A leucine that follows a pair of glycines stands out in this site on RsbW, a serine/threonine-protein kinase from Cytophagales. It begins a largely hydrophobic stretch of helix, with charged side chains nearby, and both interface helices of our starting minibinder, 77 residues long, reach it.

Target sequence: MKQKIQLSCQTSALAELRRFLEQQLESTSLSERDRHQVTLAVEEVCANLIIHSHKCNGRDHIFLSMNDLPDRIIFEIEDQGEAFNLLQYETPDIQRVISEKRKGGLGIILVRKIMDEIQFESHQGTNTCRLIKFFQS

Starting design: NVEEEIKEVKEFVEFFSKYFYRYIRSDEKDERFYRKLIVFTELLLDEVDKLREKIPSEDLEEMKKNLKRMREELRRQ

Co-folded model of the target and the binder:
């Protein structure tokens, strides 16, 4: 079952996102703890896109889909624009983040610790960040 | 190997501690940042406990004590 939401790139959209996720995840096989953690992880990715990629430009939009499958939940977060800067920032190189003592890395580390898989695609200016949580963890 | 895992977790705890102290010293308490710190504390405690089941370590005991203290302080905020 696939559910979708469109968000304007403004910080107020994060509250709308949180309500959507809390409502949609209630019917899934995730524990209450996992639902709160997954919600936070998806919020962090969306917040990074809104703030850093789209500079809080409310005319820009991001699209989230959630697909609840028998053995996993898949989140796909789509936006338009240059993907390479986001991929470099979101690339899972925790050892580099730690070694450089970077100050802005907490959210990225949480996403990596919460989600089982993180995938990136970019095609013709459309970027997709895919976050996957397996139910057996 | 377990010793490398302990070293990695120790680095994460030290990294987390910087964000914890930044939050505690801040005049303005952001709820989303608070949620991130609580979840991070929970995840780190889980990792420390898994490693404690594998091998006794003074570093792991100290990390657990420190993480529990920071979690309690966060809950008072």
């Amino acid at each position: 079952m696939k559910q979708k939401i469109q968000l304007s790139c403004q910080t107020s959209a994060l509250a709308e996102l949180r309500r959507f996720l809390e409502q949609q995840l209630e019917s899934t096989s995730l524990s209450e703890r996992d639902r709160h953690q997954v919600t936070l992880a998806v919020e962090e990715v969306c917040a990074n896109l809104i703030i850093h990629s789209h500079k809080c430009n409310g005319r820009d939009h991001i699209f989230l889909s959630m697909n609840d499958l028998p053995d996993r939940i898949i989140f796909e977060i789509e936006d338009q624009g240059e993907a390479f800067n986001l991929l470099q920032y979101e690339t899972p190189d925790i050892q580099r983040v730690i070694s450089e003592k970077r100050k802005g890395g907490l959210g990225i580390i949480l996403v990596r610790k919460i989600m089982d898989e993180i995938q990136f695609e970019s095609h013709q200016g459309t970027n997709t960040c895919r976050l996957i949580k397996f139910f057996q963890s | 190997n377990v010793e490398e895992e302990i070293k990695e977790v120790k680095e994460f705890v030290e990294f987390f501690s910087k964000y914890f102290y930044r939050y505690i010293r801040s005049d303005e308490k952001d709820e989303r940042f608070y949620r991130k710190l609580i979840v991070f504390t929970e995840l780190l405690l889980d990792e420390v406990d898994k490693l404690r089941e594998k091998i006794p370590s003074e570093d792991l005991e100290e990390m657990k004590k420190n993480l529990k203290r920071m979690r309690e302080e966060l809950r008072r905020q």

The structures, and whether each edit raises or lowers binding, are computed predictions that no measurement has confirmed. Each design is compared with the best so far, the incumbent, and edit positions always refer to the binder.

## Position 15, tyrosine

Q: What does F to Y at position 15 do?

A: Computed binding is about unchanged. On the binder's first helix, F15 packs against the target's V97, L106 and I109. Tyrosine keeps I109 and trades the others for I98, which may amount to an even exchange. The starting design remains the incumbent.

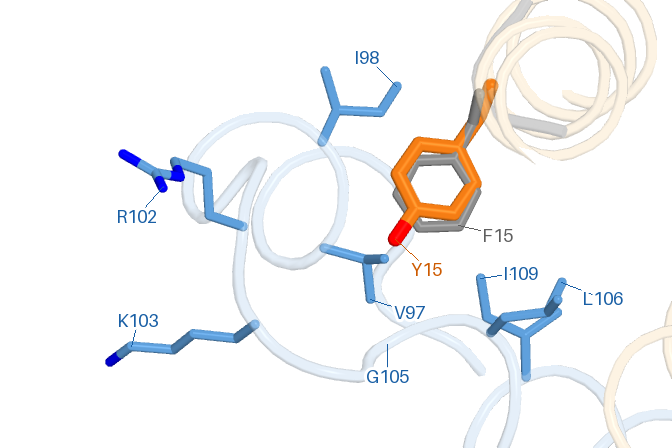
F to Y at position 15 near the target's V97, I98, L106 and I109, with the old side chain gray, the new one orange and target residues blue. Here and below, any dashes link polar atoms that lie close in one sampled model; a bond that most other predictions lack is treated as absent in the text.

## Position 18, histidine

Q: How does K to H at position 18 fare?

A: The calculation favors it. Neither side chain keeps a steady contact with the target from this spot on the first helix, so the contacts do not explain the gain. H18 is carried forward in the new incumbent.

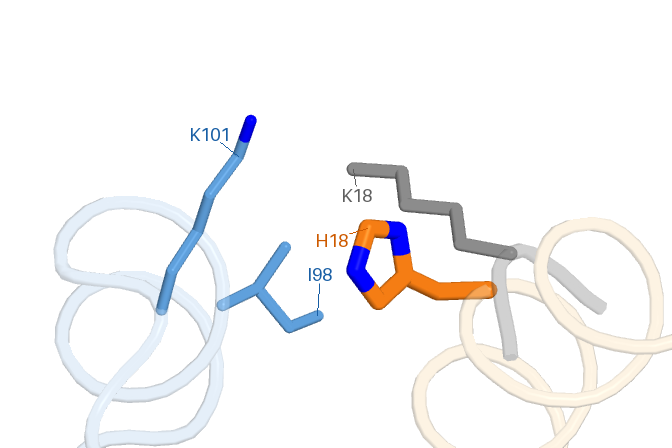
K to H at position 18, with the target's I98 and K101.

## Position 33, valine

Q: What about F to V at position 33, on the second helix?

A: The calculation has no real preference. The binder's F33 rests on the target's L106, while the shorter valine makes no lasting contact. That packing seems dispensable, perhaps because other binder residues also cover L106. The incumbent stays.

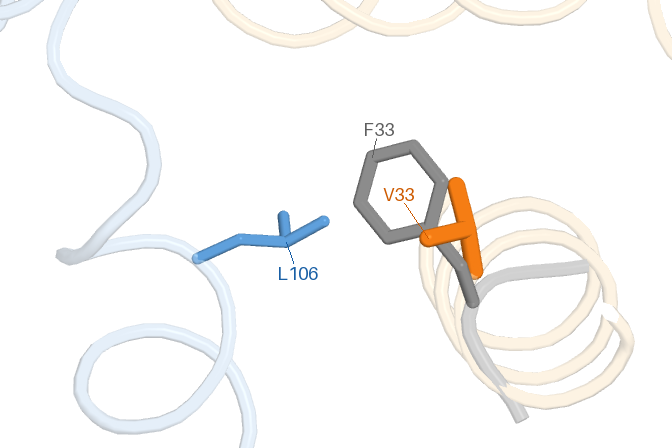
F to V at position 33, with the target's L106.

## Position 40, glutamine

Q: What follows from F to Q at position 40?

A: Computed binding goes down, and the edit is dropped. From the second helix, the binder's F40 lies against the target's L106, I109, L110 and K113. Glutamine retains only L106 and L110. The binder's F15, F33 and E42 also lose packing on the target's I109, L106 and R33, respectively. A polar amide is probably a poor substitute for a broad ring on this greasy surface.

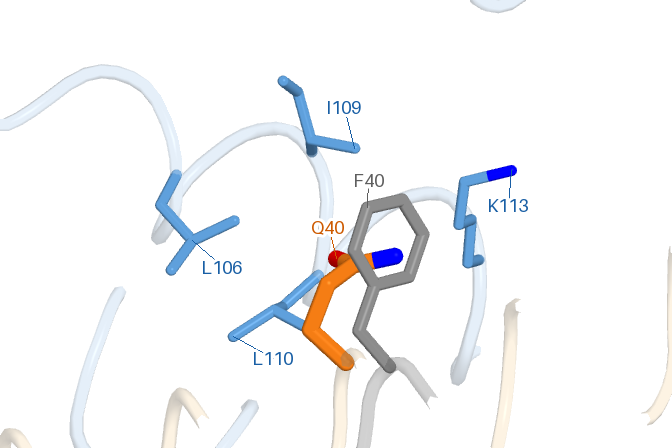
F to Q at position 40, with the target's L106, I109, L110 and K113.

## Position 36, glutamate

Q: How does the calculation treat K to E at position 36?

A: It comes out about level. The binder's K36, on the second helix, packs against the target's L40, E44, L106 and L110 and forms a salt bridge with E44. Glutamate preserves the packing but puts like charges together. Elsewhere, the binder's R22 gains a hydrogen bond to the backbone of the target's R102. Either that compensates or the salt bridge is worth little. The incumbent keeps its lysine.

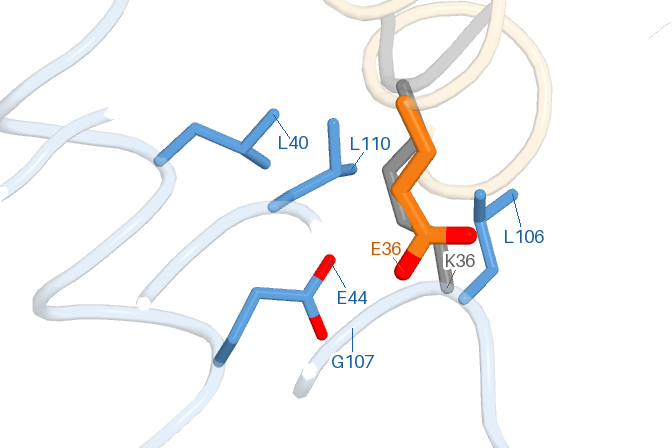
K to E at position 36, with the target's L40, E44, L106 and L110.

## Position 35, leucine

Q: What happens with R to L at position 35?

A: The edit is strongly disfavored by the calculation. The binder's R35, on the second helix, forms a salt bridge with the target's E43 and packs on L40 and R18, despite sharing the latter's charge. With leucine, the binder cannot be placed reliably, so there are no new contacts to read. Losing the charge pair is a plausible cause, and R35 stays.

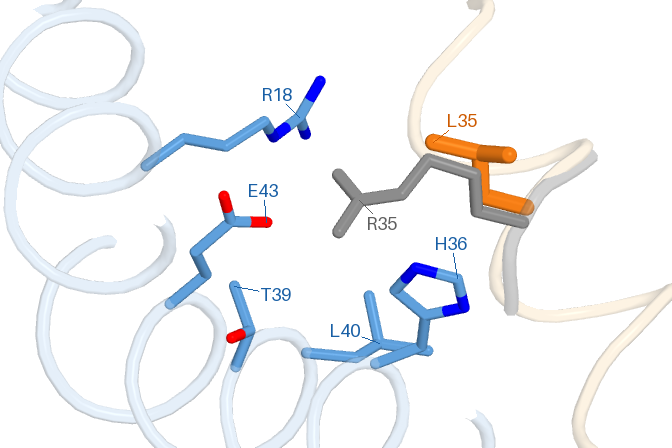
R to L at position 35, with the target's R18, L40 and E43.

## Position 43, aspartate

Q: Where does L to D at position 43 lead?

A: Computed binding falls sharply, so the incumbent stands. The binder's L43, further along the second helix, sits against the target's K113 and I114. The aspartate design yields no trustworthy bound structure. An acid near a lysine may look attractive, but this spot probably needs nonpolar packing that a short, charged side chain cannot give.

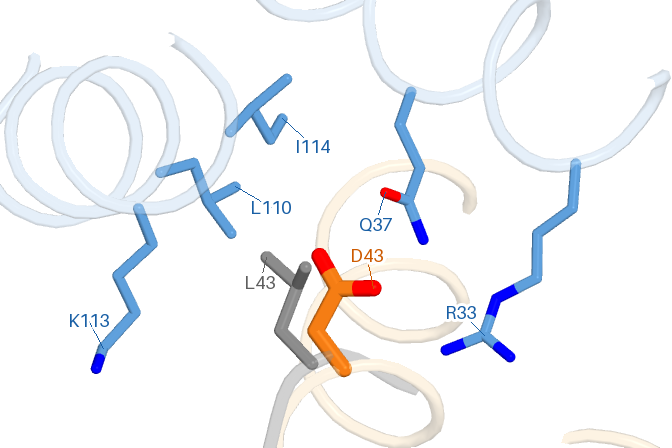
L to D at position 43, laid onto the earlier design's pose, with the target's K113 and I114.

## Position 46, proline

Q: What is the effect of D to P at position 46?

A: Computed binding hardly moves. The binder's D46, late in the second helix, forms a salt bridge with the target's R33, which proline only grazes. The binder's E42 gains a hydrogen bond to the target's H36, while the binder's L43 loses its packing on the target's I114. The bridge appears expendable, but the edit is not kept.

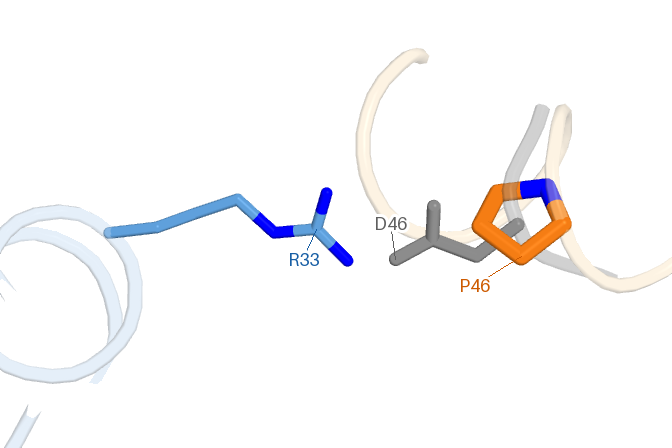
D to P at position 46, with the target's R33.

## Position 35, methionine

Q: How does R to M at position 35 compare?

A: Computed binding drops steeply. Methionine is long and flexible, but it cannot reproduce arginine's salt bridge to the target's E43, and no dependable binding arrangement emerges. A long nonpolar chain seems insufficient, and the incumbent is retained.

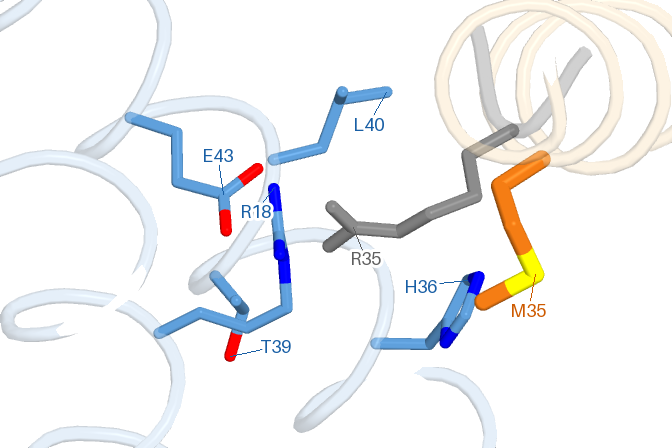
R to M at position 35, with the target's R18, L40 and E43.

## Position 44, proline

Q: What comes of L to P at position 44?

A: The calculation heavily disfavors it. Neither residue holds a contact with the target, yet the binder's R35, K36 and F40 lose packing on the target's L40, E44 and K113, respectively. Proline lacks the backbone hydrogen a helix relies on, so it may distort the second helix or remove support that leucine gave the fold. L44 stays.

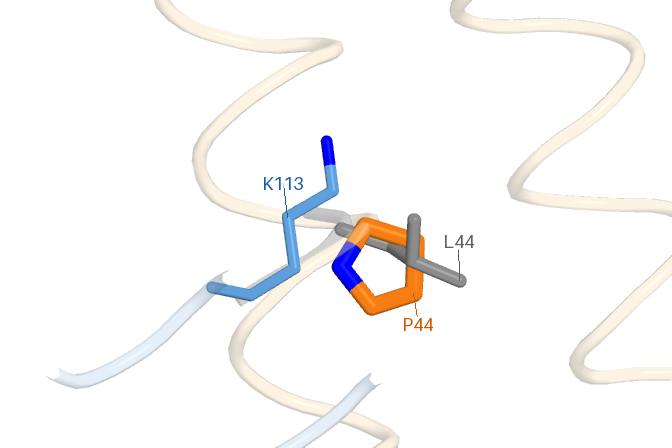
L to P at position 44, with the target's K113.

## Position 36, tryptophan

Q: And K to W at position 36?

A: Computed binding goes down a long way, and the edit is discarded. Tryptophan keeps lysine's packing partners and adds the target's K103, but gives up the salt bridge to the target's E44. The target's K113 also loses its packing with the binder's F40 and its salt bridge with the binder's E47. Since glutamate lost the E44 bridge at little apparent cost, the likelier problem is a bulky ring displacing the helix.

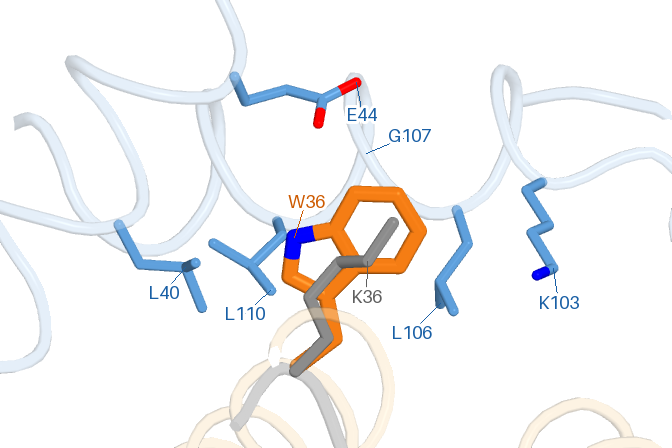
K to W at position 36, with the target's L40, E44, K103, L106 and L110.

## Position 37, histidine

Q: What does the calculation make of L to H at position 37?

A: It is strongly disfavored. The binder's L37, on the second helix, has no persistent target contact. Histidine reaches the target's L106, but the binder's F33 and K36 lose their packing on that leucine, and K36 also stops packing on the target's E44. The polar ring may upset the binder's own core or crowd its neighbours. The incumbent holds.

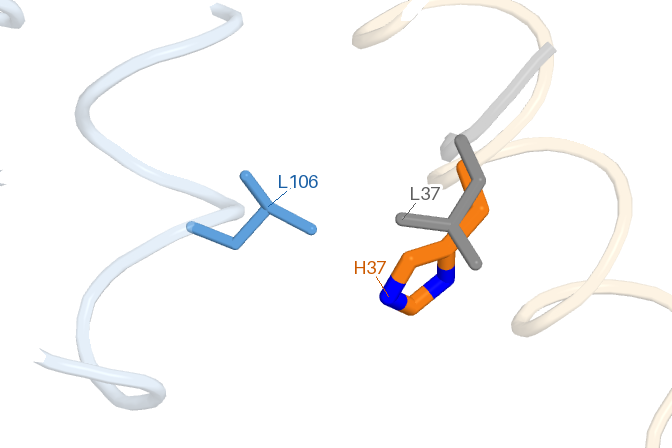
L to H at position 37, with the target's L106.

## Position 35, histidine

Q: What results from R to H at position 35?

A: Computed binding is far lower, and the binder's placement is too uncertain to interpret. Histidine is shorter than arginine and mostly uncharged at neutral pH. Like leucine and methionine, it presumably cannot replace the salt bridge to the target's E43. Arginine remains.

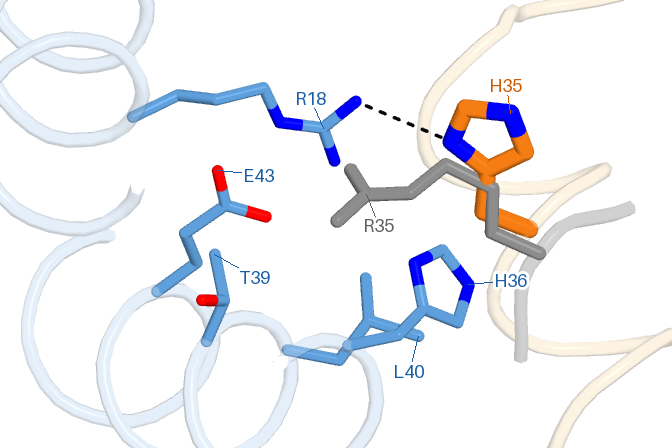
R to H at position 35, with the target's R18, L40 and E43.

## Position 12, tyrosine

Q: How does F to Y at position 12 turn out?

A: Computed binding goes up. On the first helix, the binder's F12 packs against the target's I94, I109 and K113. Tyrosine keeps these and also reaches T91 in a target loop. Its hydroxyl may suit this more polar edge while the ring preserves the packing. Y12 joins H18 in the new incumbent.

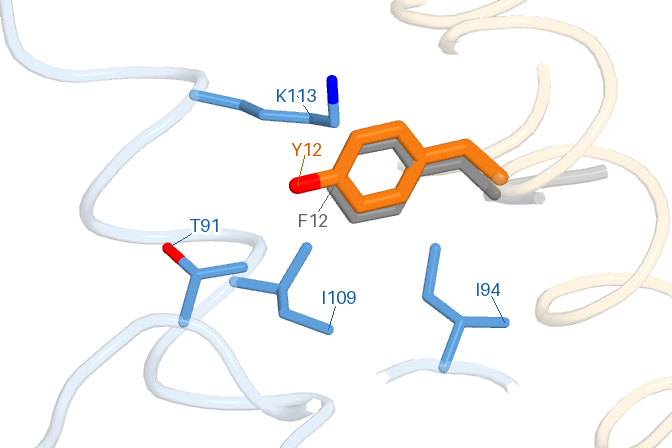
F to Y at position 12, with the target's T91, I94, I109 and K113.

## Position 15, leucine

Q: What changes with F to L at position 15?

A: The edit is favored by the calculation. In the incumbent, F15 touches the target's I94, V97, L106 and I109, whereas leucine touches only I94 and V97. However, the binder's H18 and Y19 gain hydrogen bonds to the target's backbone, at R102 and L106 respectively. The smaller side chain may let the first helix settle against the target in a way that neither aromatic ring allowed. L15 is carried forward.

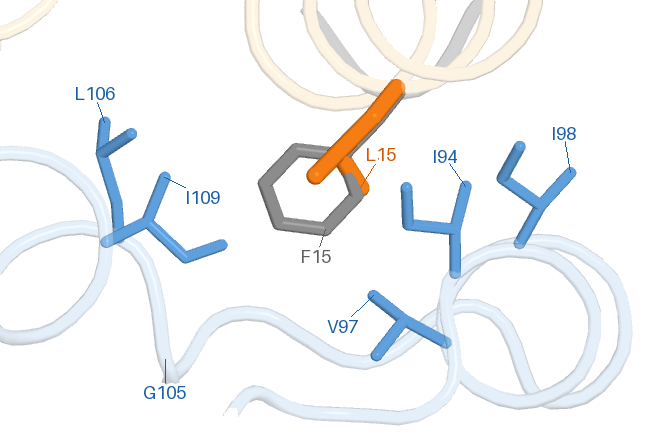
F to L at position 15, with the target's I94, V97, L106 and I109.

## Position 14, glutamine

Q: What does E to Q at position 14 bring?

A: Computed binding stays roughly where it was. Both side chains hydrogen-bond from the first helix to the target's Q95, which suggests that the contact needs no charge. The incumbent keeps E14.

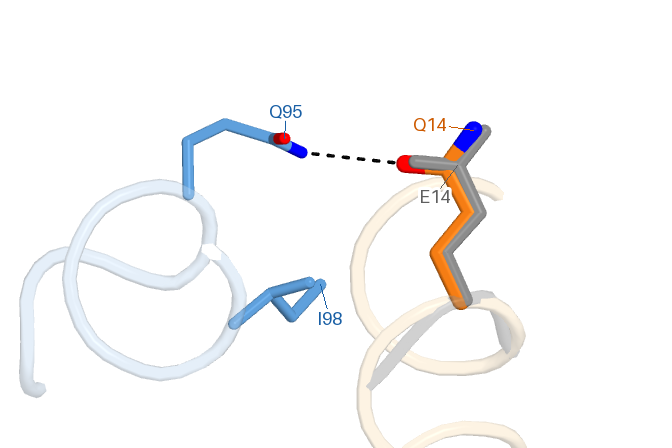
E to Q at position 14, with the target's Q95 and I98.

## The design and its target

The overall best design carries K to H at position 18, F to Y at position 12 and F to L at position 15. It is strongly favored over the start by the calculation, and its interface is predicted with confidence.

Final design: NVEEEIKEVKEYVELFSHYFYRYIRSDEKDERFYRKLIVFTELLLDEVDKLREKIPSEDLEEMKKNLKRMREELRRQ

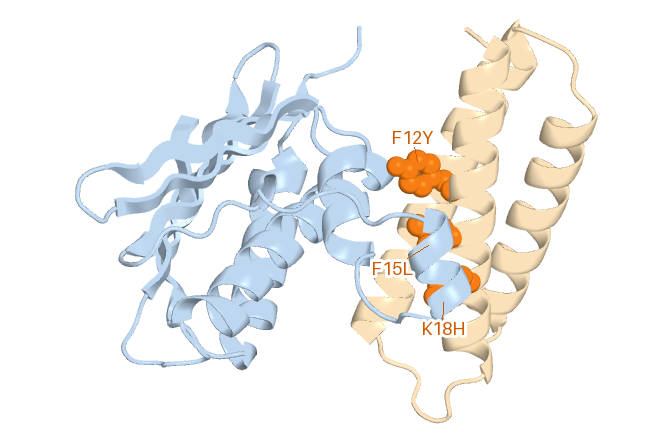
The final complex, with the target pale blue, the binder pale orange and the side chains that differ from the start as orange spheres.

On the binder's first helix, the predictions favor tyrosine at 12, against the target's I94 and K113, and a compact hydrophobic leucine at 15, against I94 and V97. They also favor histidine at 18, which in the final model packs on the target's I98 and K101. The binder's H18, Y19 and R22 all hydrogen-bond to the target's backbone between K101 and L106.

On the second helix, they favor keeping arginine at 35 for the target's E43, an aromatic ring at 40 for L106, L110 and K113, and leucine at 43 for K113 and I114. Position 36 accepts a slender side chain of either charge, and positions 14, 33 and 46 tolerate the edits tried. The predictions argue against an uncharged residue at 35, tryptophan at 36, glutamine at 40 and aspartate at 43. They also warn against histidine at 37 and proline at 44, where the original leucines seem to support the interface without steadily touching the target.